# Substitutions in a minibinder against a ribosomal L7Ae family protein

The target was a ribosomal L7Ae/L30e/S12e/Gadd45 family protein from Dielma fastidiosa.

Target sequence: MNNKAMGLLGLAARARKVISGEGVLTSIQNGSAKLVLIASDASENTKKKYVDKCTYYNVEFDFVETSAELNQAMGTFNRKVIAVADEGFAKNLHTCLKG

Starting binder sequence: SSEGVEVVDKIFEKYDKNEEFFELLVEAVDLFDADLIDLLYEFLKNLVDAESAEEKKKAVETFSEAIKKKVGDPEKAKKISEIAKELLEVLLKQ

Every structure and outcome here was computed, so each verdict came from a prediction and not an assay.

## Round 1: Binder position 23

Predicted binding by the glutamate 23 to tyrosine variant trailed that of the starting design, which remained the incumbent, or best design so far. Glu23, in the binder's second helix, had made no steady contact with the target, and the variant could not be placed reliably. The contacts left the loss unexplained.

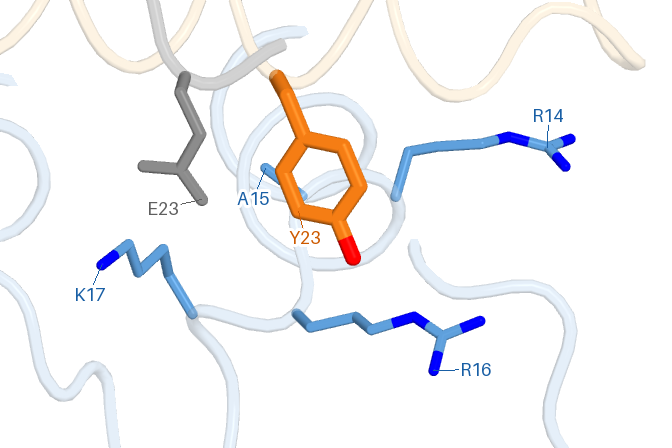
Glutamate 23 to tyrosine near target Arg16 and Lys17, with the old side chain gray, the new one orange and target residues blue. Here and below, any dashes link polar atoms that lie close in one sampled model; the text goes by what most predictions agree on, which may be fewer bonds.

## Round 2: Binder positions 5, 23, 29 and 37

Combining valine 5 to leucine, glutamate 23 to tryptophan, valine 29 to leucine and isoleucine 37 to valine impaired predicted binding. Binder Leu5 reached beyond target Met6 to Gln72 and Ala73, and binder Val37 added packing against target Leu8 and Cys96. Binder Trp23 found no steady partner, while Leu29 stayed on target Phe89 but lost the backbone hydrogen bond to target Asn92. That loss may have outweighed the extra packing, although no substitution was isolated.

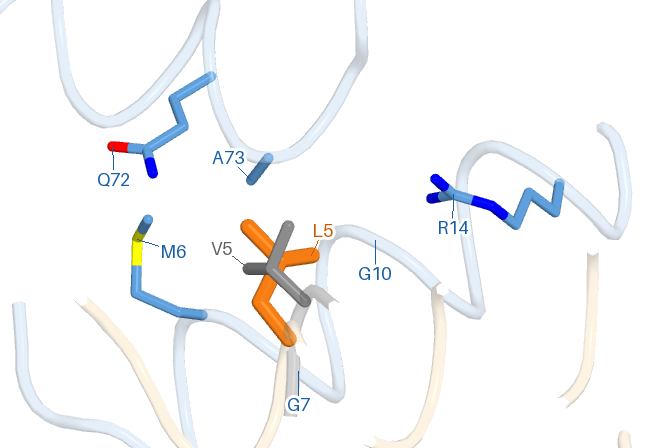
Valine 5 to leucine, with target Met6, Gln72 and Ala73.

## Round 3: Binder positions 2, 8, 12 and 44

The variant with serine 2 to alanine, valine 8 to proline, phenylalanine 12 to leucine and leucine 44 to valine was predicted to engage the target far less strongly than the incumbent. Binder Ser2 had rested on target Asn3, binder Val8 on target Gly7, Gly10 and Leu11, and binder Phe12 on target Arg14. Binder Leu44 had grazed target Leu11. No dependable binding arrangement emerged, perhaps because a proline within the first helix disrupted its backbone hydrogen bonding.

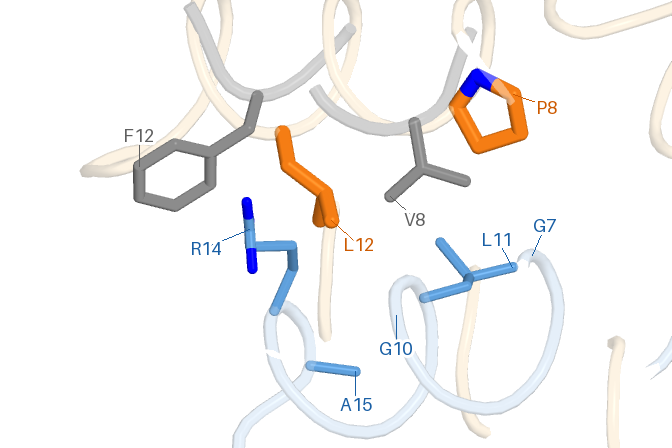
Valine 8 to proline and phenylalanine 12 to leucine, overlaid on the earlier pose beside target Gly7, Leu11 and Arg14.

## Round 4: Binder position 4

Taken on its own, glycine 4 to proline appeared to favor binding in the prediction. Binder Gly4 had only brushed target Asn3 and Gly7, whereas the proline ring packed against that asparagine. Proline is often tolerated at the start of a helix, and here it may have both stiffened the backbone and supplied contact surface. This variant became the incumbent.

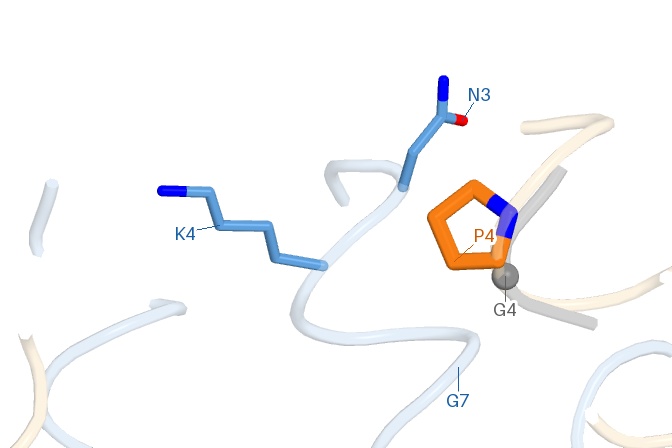
Glycine 4 to proline, with target Asn3, Lys4 and Gly7.

## Round 5: Binder positions 9, 12, 22 and 41

With aspartate 9 to glutamate, phenylalanine 12 to lysine, phenylalanine 22 to alanine and tyrosine 41 to glutamate, predicted binding fell far behind the incumbent's. Binder Asp9 had formed a salt bridge with target Arg14, and the three aromatic rings had covered target Lys4, Gly7, Leu11, Arg14 and Ala15. The variant's placement was uncertain, plausibly because so much packing surface had been removed at once.

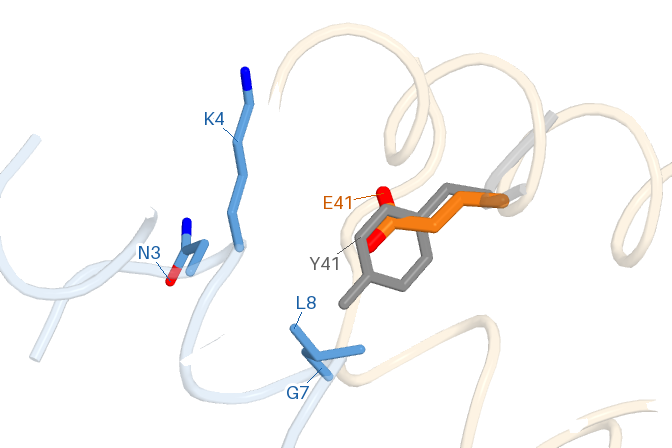
Tyrosine 41 to glutamate, with target Lys4, Gly7 and Leu8.

## Round 6: Binder position 5

Valine 5 to phenylalanine was worth a look because it impaired predicted binding without changing partners. Both side chains lay against target Met6. The contacts offered no clear cause, though the ring may have been too bulky for this spot on the first helix.

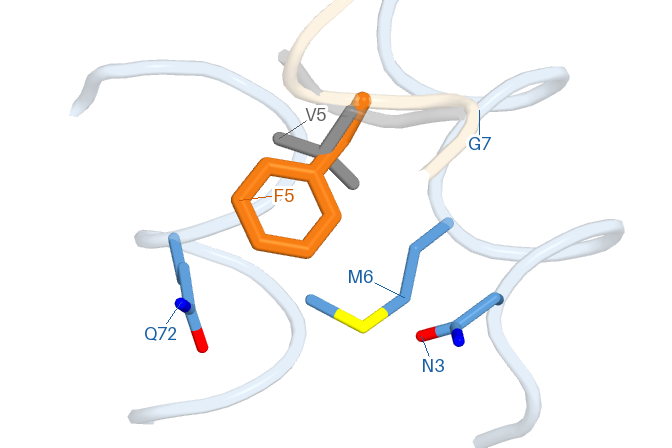
Valine 5 to phenylalanine, with target Asn3, Met6 and Gln72.

## Round 7: Binder positions 4, 8, 9 and 34

The variant carrying proline 4 to serine, valine 8 to serine, aspartate 9 to glutamate and alanine 34 to methionine engaged the target far less strongly than the incumbent, as modelled. It found no convincing position on the target. The small, polar serines may have given up packing on target Asn3, Gly7 and Leu11. The other changes could have disturbed the salt bridge to target Arg14 or crowded the site where binder Ala34 had touched target Thr95 and made a backbone hydrogen bond to target Asn92.

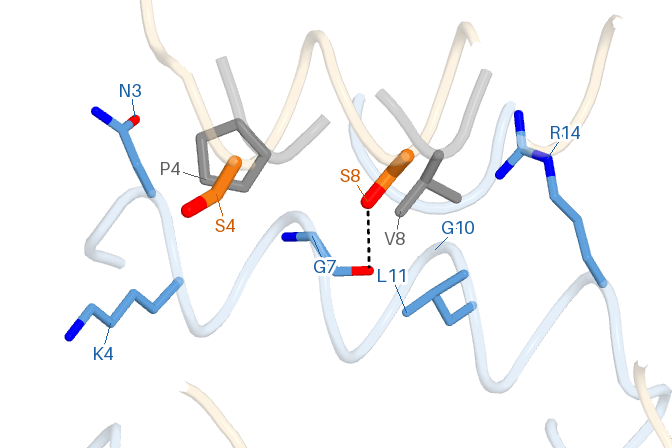
Valine 8 to serine and proline 4 to serine, with target Asn3, Gly7 and Leu11.

## Round 8: Binder positions 8 and 44

Taken together, valine 8 to tryptophan and leucine 44 to lysine appeared to disfavor predicted binding strongly. Both original residues had lain near target Leu11, with the valine also against target Gly7, and the new complex could not be modelled with confidence. Glycine lets a neighboring helix approach closely, so tryptophan may have lacked room. Lysine may also have brought a charge into nonpolar surroundings.

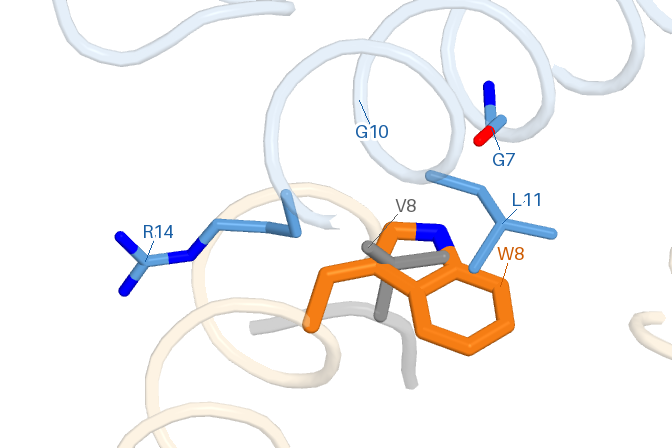
Valine 8 to tryptophan, with target Gly7, Gly10 and Leu11.

## Round 9: Binder positions 38 and 41

Computed binding by the variant with aspartate 38 to glutamate and tyrosine 41 to glutamate trailed the incumbent's by a wide margin. In the binder's third helix, Asp38 had formed a salt bridge with target Lys4. Binder Tyr41 had packed against target Lys4 and Gly7 and hydrogen-bonded to the target backbone at Lys4 and Leu8. The variant had no reliable pose, suggesting that extra negative charge near the lysine could not replace these interactions.

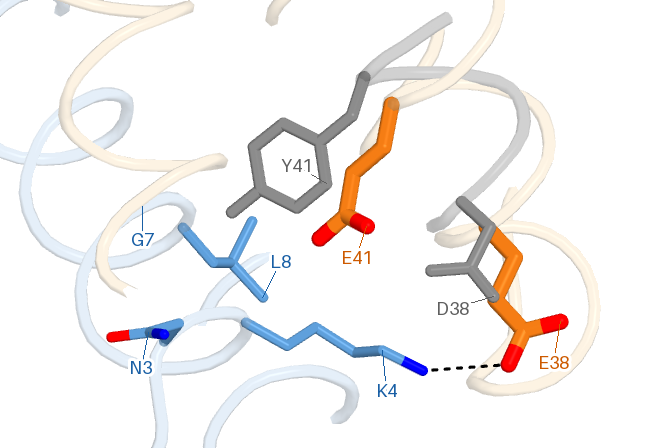
Tyrosine 41 to glutamate and aspartate 38 to glutamate, with target Lys4, Gly7 and Leu8.

## Round 10: Binder positions 26 and 34

Pairing valine 26 to leucine with alanine 34 to leucine severely impaired predicted binding. Binder Val26 had nestled against target Lys17 and Phe89, and binder Ala34 against target Asn92 and Thr95. Where the variant sat was unclear. Both substitutions kept a nonpolar character but added bulk, so crowding at either site was a plausible cause.

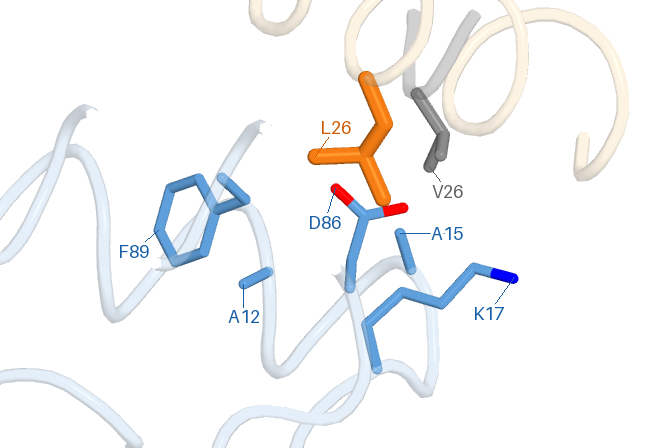
Valine 26 to leucine, with target Ala15, Lys17 and Phe89.

## Round 11: Binder position 41

The tyrosine 41 to aspartate variant was predicted to engage the target far less strongly than the incumbent. This substitution alone left the binder without a trustworthy placement. A short, charged side chain probably could not cover the surface around target Lys4, Gly7 and Leu8, and would be costly to bury there. Losing the same ring may have contributed in rounds 5 and 9.

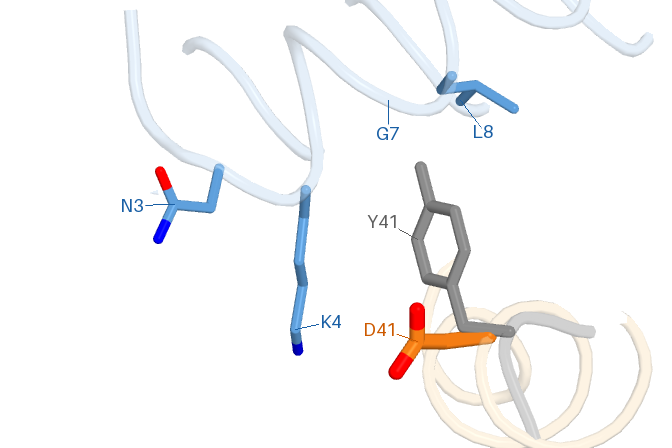
Tyrosine 41 to aspartate, overlaid on the earlier pose beside target Lys4, Gly7 and Leu8.

## Round 12: Binder positions 5 and 8

As a pair, valine 5 to isoleucine and valine 8 to isoleucine appeared to disfavor computed binding. Binder residue 5 traded target Met6 for Ala73, while binder residue 8 kept target Leu11 but lost Gly7. Even one extra carbon at each site may have spoiled the close fit of the first helix.

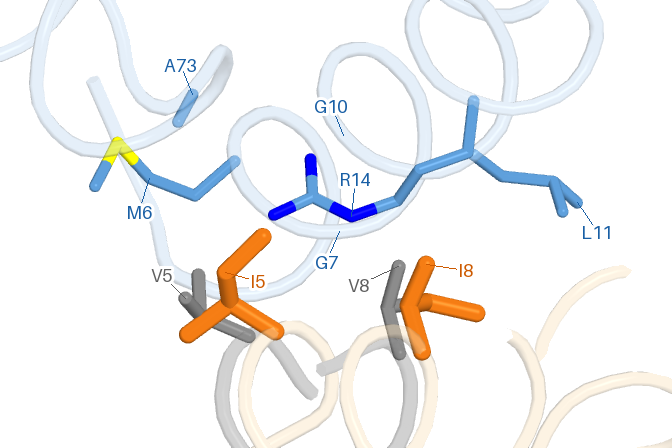
Valine 8 to isoleucine and valine 5 to isoleucine, with target Met6, Gly7, Leu11 and Ala73.

## Round 13: Binder position 26

Predicted binding by the valine 26 to isoleucine variant lagged far behind the incumbent's. Isoleucine retained the packing on target Lys17 and Phe89 and added target Ala15, so the contacts alone did not explain the drop. Together with round 10, the result suggested a tight size limit at this position.

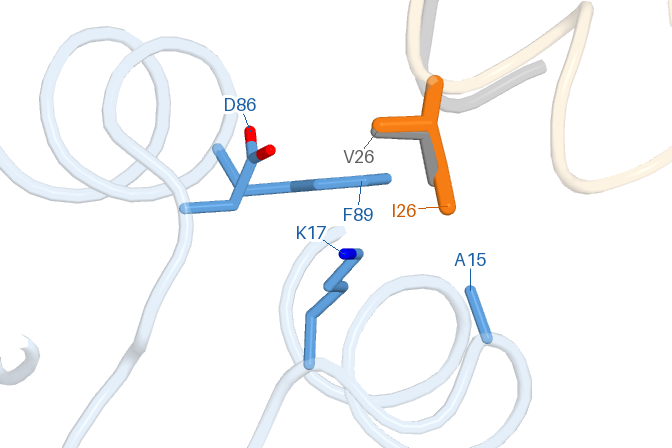
Valine 26 to isoleucine, with target Ala15, Lys17 and Phe89.

## Round 14: Binder positions 19 and 30

The combination of glutamate 19 to arginine and aspartate 30 to asparagine was worth a look because it greatly improved predicted binding. Binder Asp30 had sat near the like charge of target Asp86. Neutral asparagine hydrogen-bonded to that aspartate, kept the bond to the backbone of target Gly88 and also packed against that glycine.

Binder Arg19 gave up a salt bridge with target Arg16, but packed against it despite their shared charge and hydrogen-bonded to the backbone of target Arg14. Relief of repulsion at binder position 30 was a plausible source of the gain, but neither substitution was tested alone. Both joined Pro4 in the new incumbent.

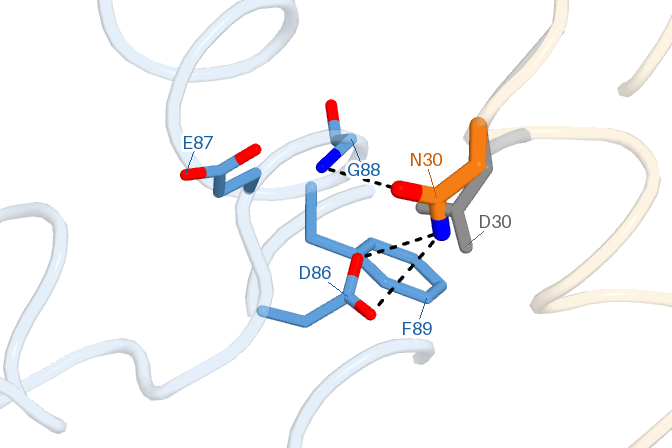
Aspartate 30 to asparagine, with target Asp86 and Gly88.

## Round 15: Binder positions 25, 26, 41 and 82

The variant with leucine 25 to valine, valine 26 to threonine, tyrosine 41 to phenylalanine and glutamate 82 to lysine was predicted to engage the target more strongly than the incumbent. Binder Val25 packed against target Leu11, which the leucine had only skimmed. Binder Thr26, similar in size to valine, stayed on target Lys17 and Phe89.

Binder Phe41 lost tyrosine's hydrogen bonds but lay against target Gly7 and Leu8, suggesting that the ring mattered more than the hydroxyl. Binder position 82 had no steady target contact before or after, while the unchanged binder Glu23 gained a salt bridge with target Lys17. Credit could not be divided among the four substitutions, and all were carried forward.

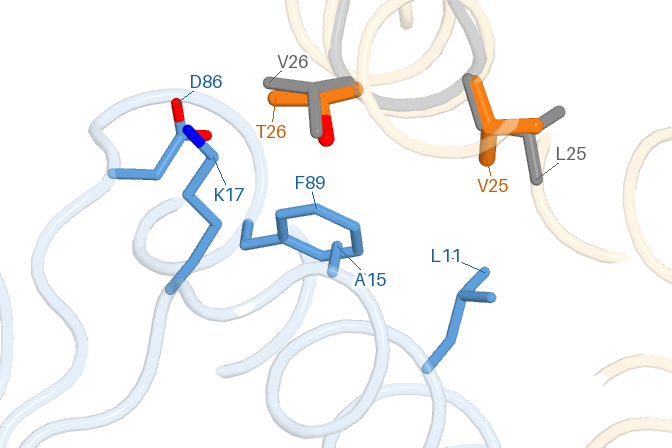
Valine 26 to threonine and leucine 25 to valine, with target Leu11, Lys17 and Phe89.

## Round 16: Binder positions 22, 26, 32 and 41

Taken as a group, phenylalanine 22 to methionine, threonine 26 to glycine, phenylalanine 32 to serine and phenylalanine 41 to lysine appeared to disfavor predicted binding heavily. No credible complex formed in the prediction. Binder Phe22 had covered target Leu11, Arg14 and Ala15, whereas binder Phe32, in a loop, had scarcely reached target Asn92. Lost packing at binder positions 22, 26 and 41 seemed the likelier cause, and the incumbent stood.

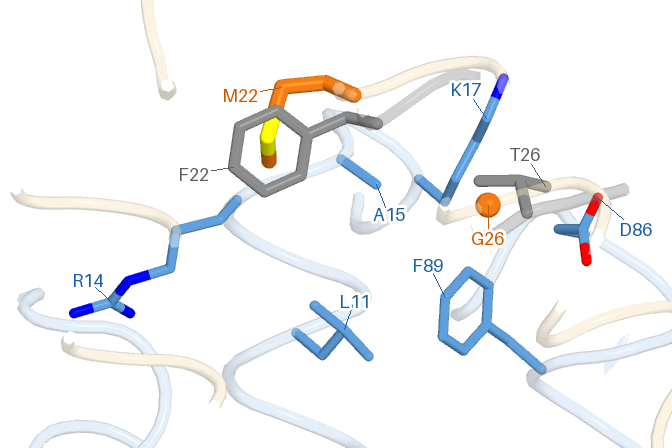
Phenylalanine 22 to methionine and threonine 26 to glycine, overlaid on the earlier pose beside target Leu11, Ala15, Lys17 and Phe89.

## What the predictions favored

The best design came from round 15. It carried Pro4, Arg19, Val25, Thr26, Asn30, Phe41 and Lys82, had a confidently modelled interface, and was predicted to bind far better than the start.

Final binder sequence: SSEPVEVVDKIFEKYDKNREFFELVTEAVNLFDADLIDLLFEFLKNLVDAESAEEKKKAVETFSEAIKKKVGDPEKAKKISKIAKELLEVLLKQ

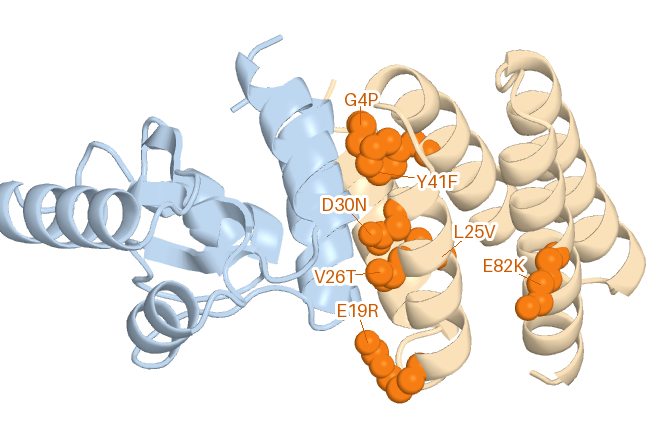
The whole final complex, with the target pale blue, the binder pale orange and side chains that differ from the start as orange spheres.

The predictions favored close nonpolar packing along the target helix bearing Gly7, Leu8 and Leu11. On the binder, that meant proline at 4, compact valines at 5, 8 and 25, and aromatic rings at 12, 22 and 41. Around target Phe89 and Asn92, they favored a valine-sized side chain at binder position 26, with binder Val29, Ala34 and Ile37 retained.

Polar partners surrounded this packing. Binder Asp9, Glu23 and Asp38 paired with target Arg14, Lys17 and Lys4, respectively. A neutral hydrogen-bond donor at binder position 30, facing target Asp86, was favored together with arginine at binder position 19.

The predictions argued against extra bulk at binder positions 5 and 26, an aromatic ring at 23 and a charge in place of the ring at 41. Replacing binder Val8 or enlarging Ala34 also fared poorly, though only ever alongside other changes. Overall, side chains that matched the available space were favored over larger ones that merely touched more of the target.